# Minibinder variants against a Bacteroidota DUF6922 protein

The target is a DUF6922 domain-containing protein from Bacteroidota.

Target sequence: MKTNLKPNLRRTLFWDVDYDKIKWNKNYQFIIERVLERGTFDEWKEIKRYYGIEKIKEAALQARWLDQTTLSFCSAYFKTPVNQFRCYTLRLSNPAPWVF

Starting binder sequence: PPKHSPEVRALIRRLVEVMRKNEEELELFFQPDAFEPEFFEGIPLGPLMNFVAYIIRYFEDSDHKEFVRVLRQLLAQLRKEAQ

Here is the predicted structure of the unmutated complex.
């Protein structure tokens, strides 16, 4: 029962969407990326509880954009070379995402 | 493996001492190998600066004041050496 509770994340973390329409299970990629980029230790504990560490790693690897600081953290944290991160590959071919 | 200055290595040892004092709470974030100095010592200067800055942001509003203080001292030393 308690393990099925949605992650307790701040509404201000999701200023750009309708918080009450977030599908917490389905939208894990978006939610995890937001906590990785802007979250707190309390919010880390919530996404770790709800999604698990493997899902967090998957989301980090598949993110189209991570700030340089976040990418460096994830690389060291998961012991995974930066060249395995999608955002790194995209950055090589386009140094600033969506800048044309 | 990266070579860090004696000043950086001393701050890393102090950081890990603080982490070990608070291991029960900090293991909710850090994996077991982060509680050994070798984890941080194995990260090159630039990535280590980014790693430390990231952790500070995550913990700056927490009750882990000594942890954040040592992290800030380490970051300041790393930035000094990066110049």
């Amino acid at each position: 029962m308690k393990t099925n509770l949605k992650p307790n994340l701040r509404r201000t973390l999701f200023w750009d969407v309708d918080y009450d329409k977030i599908k917490w299970n389905k939208n894990y990629q978006f939610i995890i990326e937001r906590v990785l980029e802007r979250g707190t230790f309390d919010e880390w504990k919530e996404i770790k509880r709800y999604y698990g560490i493997e899902k967090i790693k998957e989301a980090a690897l598949q993110a189209r954009w991570l700030d340089q600081t976040t990418l460096s953290f994830c690389s060291a944290y998961f012991k995974t070379p930066v060249n395995q991160f999608r955002c790194y590959t995209l950055r090589l071919s386009n140094p600033a995402p969506w800048v044309f | 493996p990266p070579k860090h200055s004696p000043e950086v290595r001393a701050l890393i040892r102090r950081l890990v001492e603080v982490m070990r004092k608070n291991e029960e709470e900090l293991e909710l974030f850090f994996q077991p190998d982060a509680f050994e100095p070798e984890f941080f010592e194995g990260i090159p200067l630039g990535p280590l600066m980014n790693f430390v800055a990231y952790i500070i942001r995550y913990f700056e509003d927490s009750d882990h004041k000594e942890f954040v203080r040592v992290l800030r001292q380490l970051l300041a030393q790393l930035r000094k050496e990066a110049q």

All structures and outcomes here are computed predictions, not measurements, and real binding may differ.

## The third helix and its surroundings

The first design applies D33E, R57H and F59Y to the starting binder, the initial reference. Predicted affinity falls sharply. In the reference, binder Asp33 forms a salt bridge with target Lys79, Arg57 hydrogen-bonds to the target backbone at Leu36, Glu37 and Gly39, and Phe59 rests against target Phe41. Histidine may be too short to make those bonds, but the variant has no reliable pose to inspect.

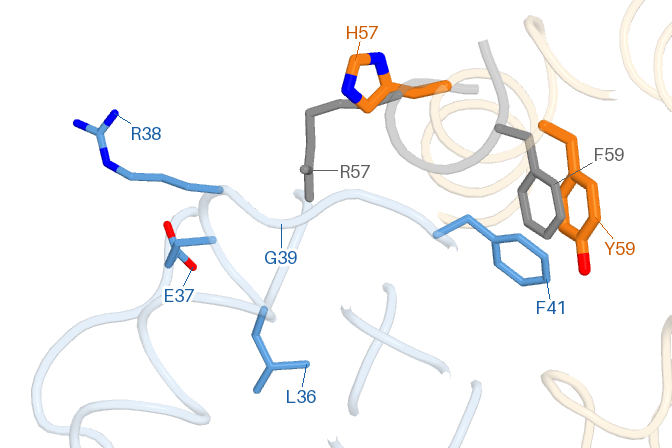
R57H and F59Y near target Leu36 to Gly39 and Phe41, with old side chains gray, new ones orange and target residues blue. Dashes in these pictures mark polar contacts in a single prediction; the discussion ignores those that don't recur across predictions.

With E7K, F40W and F51I, predicted affinity is essentially unchanged, and the reference stays. Binder positions 7 and 40 make no lasting target contact before or after. Binder Phe51 lies against target Phe73, Ala76 and Tyr77, whereas isoleucine meets Ser72 and Phe73. Binder Gln31 and Ile55 gain contacts, which may compensate for the missing ring.

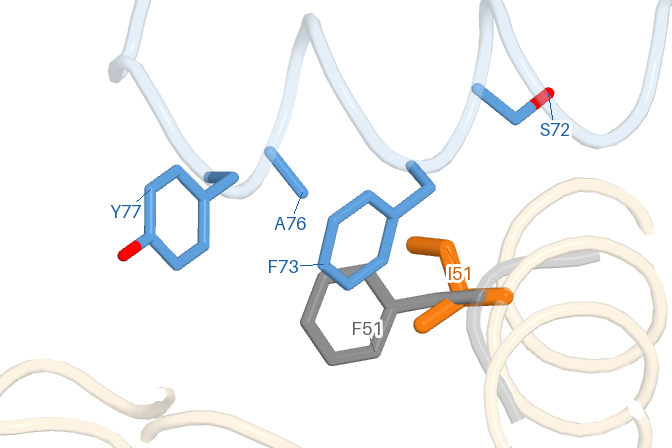
F51I beside target Ser72, Phe73, Ala76 and Tyr77.

Pairing F29W with R57Y makes predicted affinity fall steeply. Binder Phe29, on the first helix, sits among the target aromatics Phe41, Trp44 and Phe73. Tryptophan could crowd them, but the complex is too uncertain to separate this from the loss of the arginine.

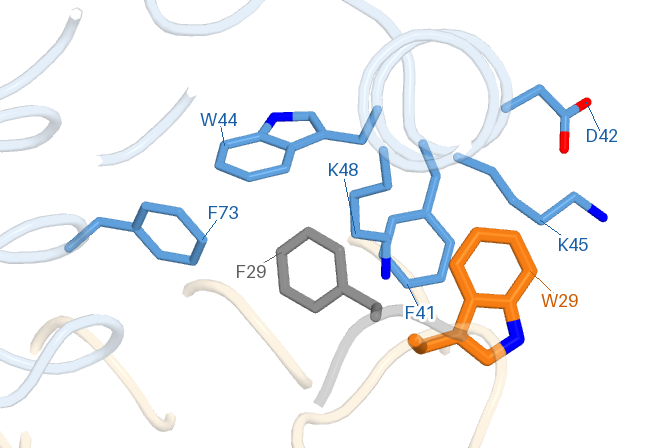
F29W among target Phe41, Trp44, Lys45, Lys48 and Phe73.

The next design carries E25L and D33N, and predicted affinity falls. Binder Glu25 and Asp33 form salt bridges with target Lys45 and Lys79, respectively, and the glutamate also touches target Phe41. Neither neutral replacement keeps a stable contact, suggesting that charge pairing helps at one or both sites.

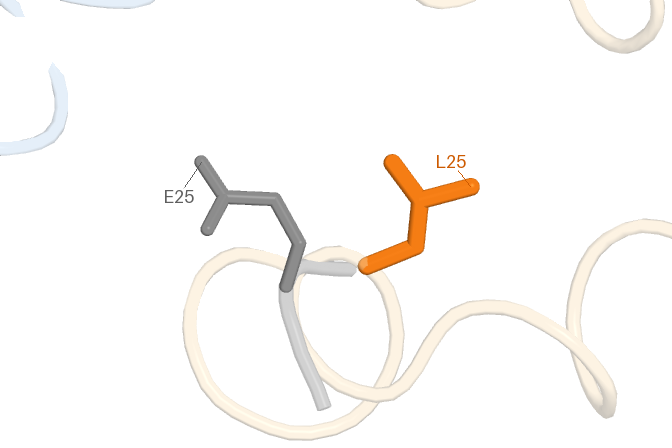
E25L, with the old binder superimposed on the new pose.

On combining F51T and D61T, predicted affinity rises greatly, and this design becomes the reference. Binder Thr51 only grazes target Ser72, Phe73 and Ala76, while loop position 61 has no persistent contact in either form. Binder Gln31 now engages target Tyr77, and binder Phe39 reaches target Ala76. A smaller residue at 51 may let its neighbors settle against the target helix, although neither replacement is tested alone.

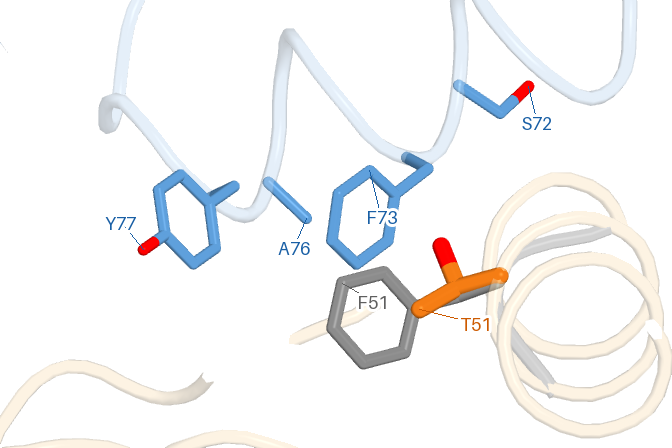
F51T beside target Ser72, Phe73, Ala76 and Tyr77.

Adding F39I, N50H and R57M brings a large fall in predicted affinity. In the reference, binder Phe39 touches target Ala76, Asn50 hydrogen-bonds to target Ser72, and Arg57 bonds to the target backbone at Leu36 and Glu37. Disturbing these together may explain why no dependable binding mode emerges.

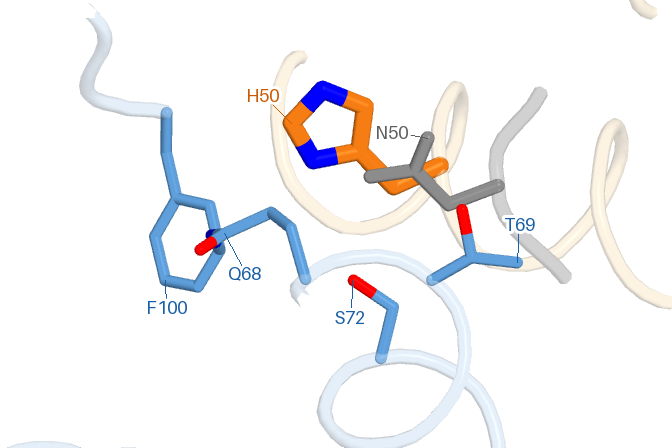
N50H near target Gln68, Thr69, Ser72 and Phe100.

## Around the target's aromatic patch

For F29Q, P47H and T51V, predicted affinity falls far below the reference. Binder Pro47 and Thr51 only brush the target, whereas Phe29 nestles among its aromatic rings. Polar glutamine probably suits that setting poorly, though the variant cannot be placed with confidence.

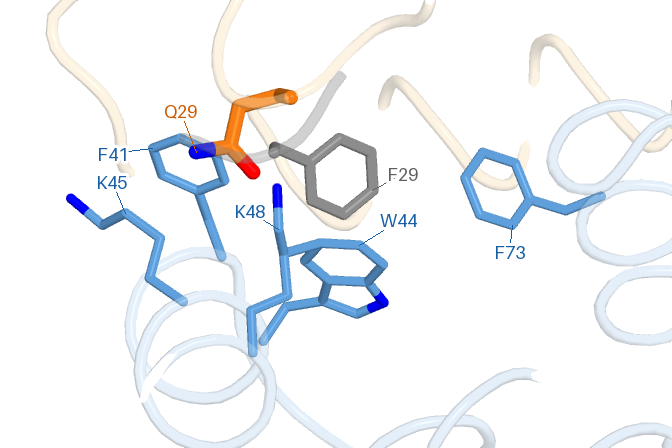
F29Q with target Phe41, Trp44, Lys45, Lys48 and Phe73.

Y54L and F59L come next, and predicted affinity falls heavily. Binder Leu54 still meets target Thr69 and Phe73, but loses the tyrosine's contact with target Thr70 and its hydrogen bond to the backbone of target Leu36. Binder Leu59 retains contact with target Phe41. The lost bond is a plausible cause, since leucine has no hydroxyl.

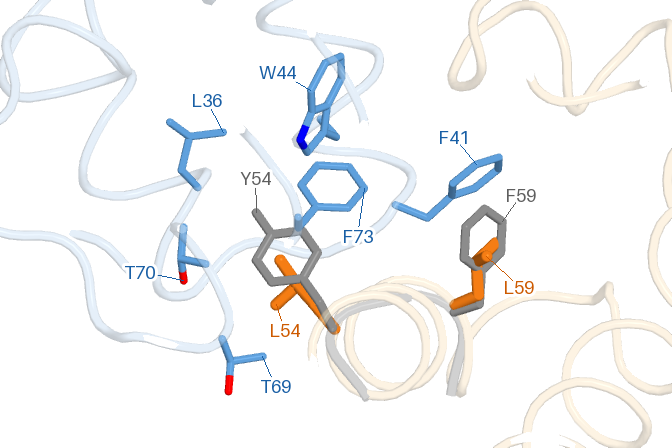
Y54L and F59L with target Leu36, Phe41, Trp44, Thr69, Thr70 and Phe73.

With the loop replacements Q31T and I43F, predicted affinity falls sharply. Binder Thr31 touches target Tyr77 but, perhaps for lack of reach, misses glutamine's hydrogen bond to its backbone. Binder position 43 contacts target Ala76 either way. Farther off, binder Asn50 loses its hold on target Ser72.

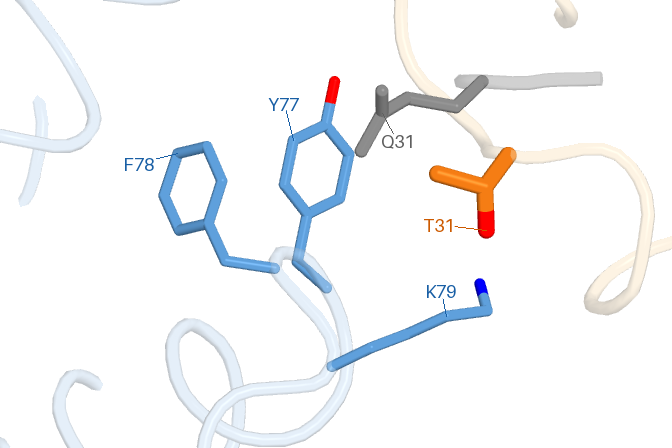
Q31T beside target Tyr77, Phe78 and Lys79.

A design with F29L, T51Q and Y54V shows a steep fall in predicted affinity. It removes the binder rings at 29 and 54, which both lean on target Phe73, and lengthens the nearby side chain at 51. Lost aromatic packing is a reasonable explanation, but there is no trustworthy pose to confirm it.

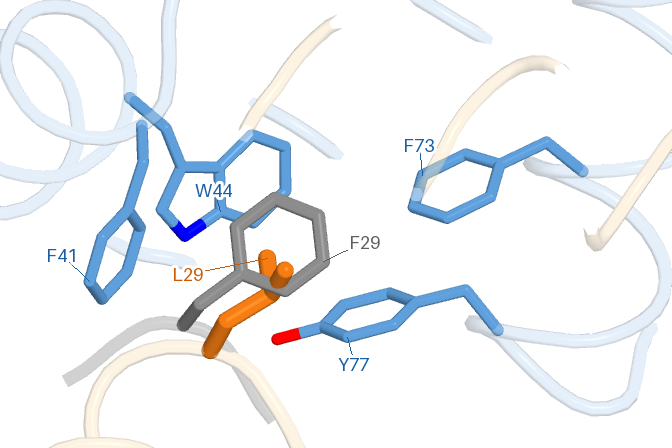
F29L among target Phe41, Trp44, Phe73 and Tyr77.

When T51W accompanies F59V, predicted affinity falls greatly. The binder's placement becomes uncertain. Tryptophan may overfill the space where threonine skims target Ser72, Phe73 and Ala76, while valine offers target Phe41 less surface than phenylalanine does.

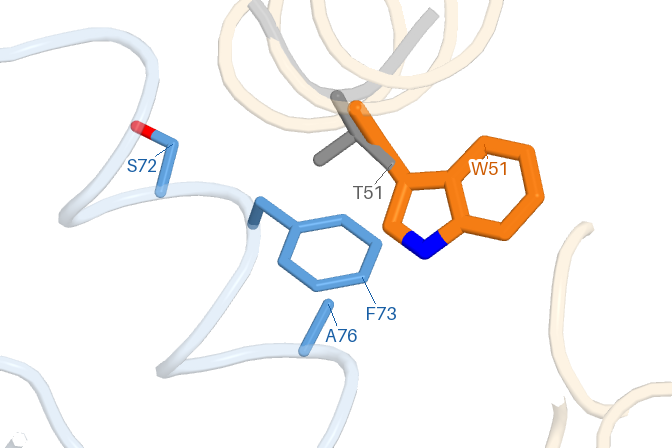
T51W beside target Ser72, Phe73 and Ala76.

E25D, F29S and A53R together produce a large fall in predicted affinity. Binder Glu25 and Phe29 both touch target Phe41 in the reference, while binder Ala53 has no regular partner. No convincing complex is modelled, possibly because serine cannot fill the space the ring leaves.

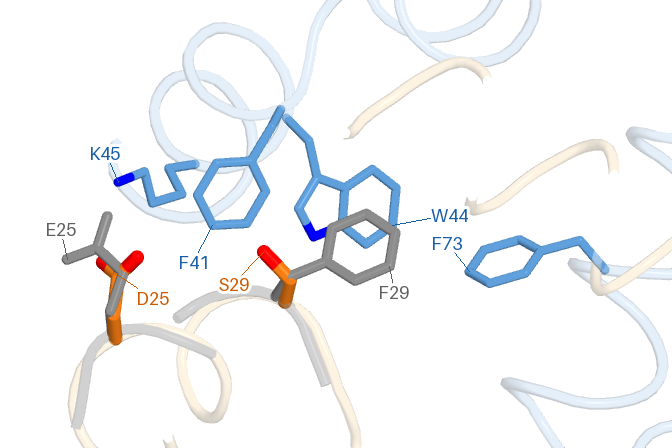
F29S and E25D near target Phe41, Trp44, Lys45 and Phe73.

## The target's Ser72 helix and Gly39 loop

With Q31M, N50F and A53Y, predicted affinity falls. Binder Met31 lies against target Ile53, Tyr77 and Phe78, binder Phe50 covers target Gln68, Thr69, Ser72 and Phe100, and binder Tyr53 reaches target Thr69. The broader packing apparently fails to repay the hydrogen bonds that the old amides make to target Tyr77 and Ser72.

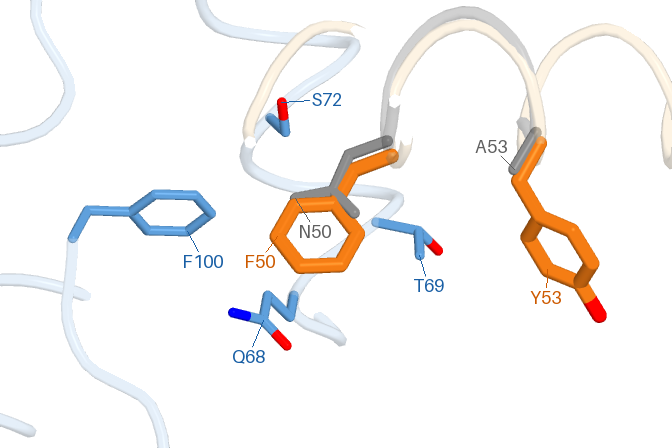
N50F and A53Y near target Gln68, Thr69, Ser72 and Phe100.

R57Y and Y58L are tried together, and predicted affinity rises, making this the reference. Binder Tyr57 trades arginine's bonds to target Leu36 and Glu37 for packing and a backbone hydrogen bond at target Arg38. Binder Leu58 gives up tyrosine's bonds to target Val35 and Leu36, but keeps the backbone-to-backbone bond with target Phe41 and fits against target Thr40, Phe41 and Trp44. A smaller hydrophobic residue seems sufficient at 58.

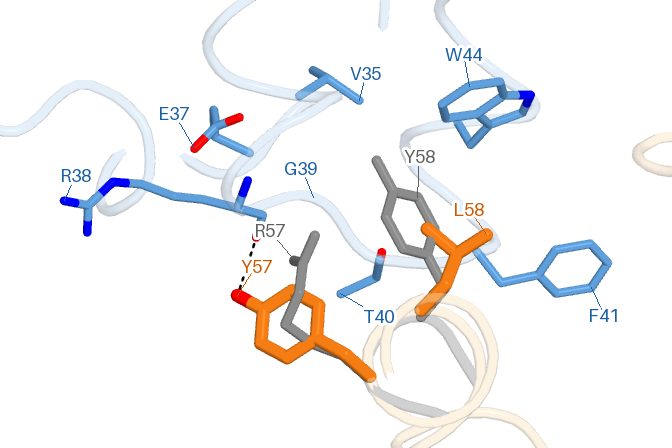
Y58L and R57Y with target Val35, Glu37 to Phe41, and Trp44.

After N50E, A53L and Y57Q, predicted affinity falls steeply. Binder Glu50 preserves asparagine's contacts with target Thr69 and Ser72, and binder Leu53 meets target Thr69 more fully than alanine. Binder Gln57, however, loses target Arg38 and finds no other partner. That loss may matter, as may the new charge at 50.

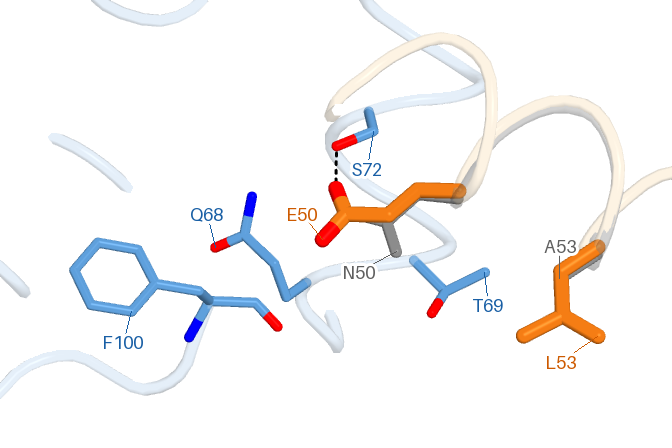
N50E and A53L near target Gln68, Thr69, Ser72 and Phe100.

For P47K, Y57R and L58V, predicted affinity rises, and all are carried into the reference. Where proline only grazes target Ser72, binder Lys47 stretches along target Ser72, Ser75 and Ala76 and hydrogen-bonds to Ser75. Binder Arg57 bonds to target Thr70 and the backbone of target Glu37, replacing tyrosine's contacts with target Arg38. Binder Val58 keeps target Phe41 and Trp44, and binder Ser62 and His64 now also reach that phenylalanine. Any of these changes could contribute.

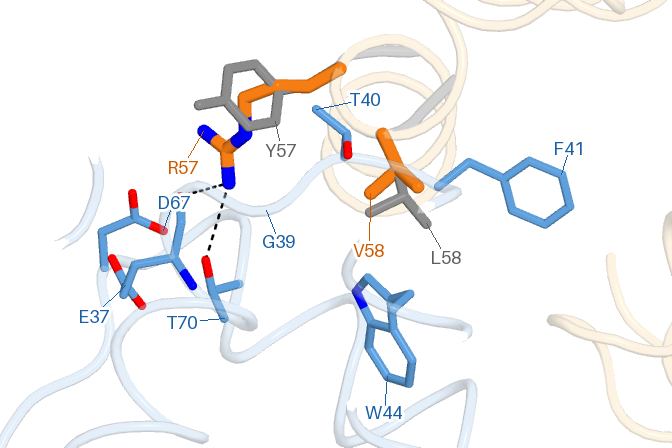
L58V and Y57R with target Glu37, Phe41, Trp44, Asp67 and Thr70.

Combining Y54K with F59L makes predicted affinity fall sharply. In the reference, binder Tyr54 hydrogen-bonds to target Trp44 and the backbone of target Leu36, and binder Phe59 touches target Phe41. Lysine would probably bring an unpaired charge into largely hydrophobic surroundings, but the variant's own pose is unreliable.

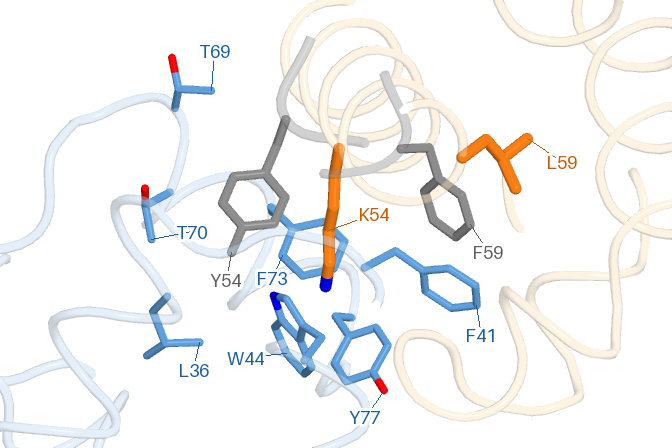
Y54K and F59L superimposed on the earlier design's pose, with target Leu36, Phe41, Trp44, Thr70 and Phe73.

## The whole interface

The best design carries P47K, F51T, Y58V and D61T relative to the start, with Arg57 restored. Its modelled interface is confident, and its predicted affinity is far higher than the starting binder's.

Final binder sequence: PPKHSPEVRALIRRLVEVMRKNEEELELFFQPDAFEPEFFEGIPLGKLMNTVAYIIRVFETSDHKEFVRVLRQLLAQLRKEAQ

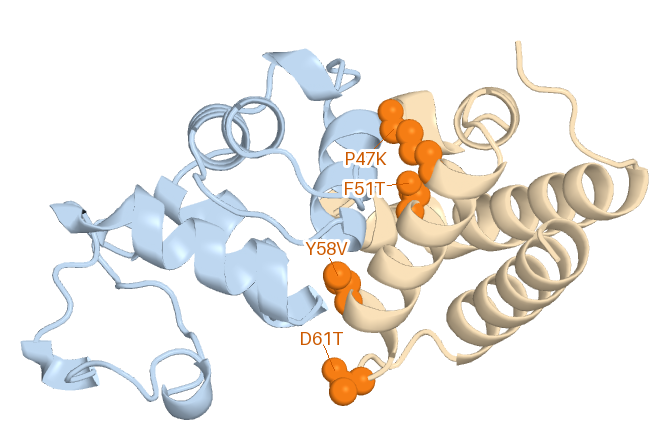
The final complex, with the target pale blue, the binder pale orange and side chains that differ from the start as orange spheres.

The predictions favor a binder that covers target Phe41, Trp44 and Phe73 with aromatic side chains: Phe29, Phe59 and Tyr54, whose hydroxyl also offers hydrogen bonds. Every design replacing one of these has much lower predicted affinity, though always with other replacements present. Beside the rings, the favored designs have compact residues, threonine at 51 and valine or leucine at 58.

Around this core, the predictions favor polar binder side chains that reach specific partners: Glu25 and Asp33 for target Lys45 and Lys79, Gln31 for the backbone of target Tyr77, Lys47 for target Ser75, and Asn50 for target Ser72. At 57, arginine or, alongside Leu58, tyrosine engages the backbone around target Glu37 and Arg38. The predictions argue against shrinking or charging the aromatic core, neutralizing both acidic residues, and exchanging the hydrogen-bonding amides for hydrophobic bulk.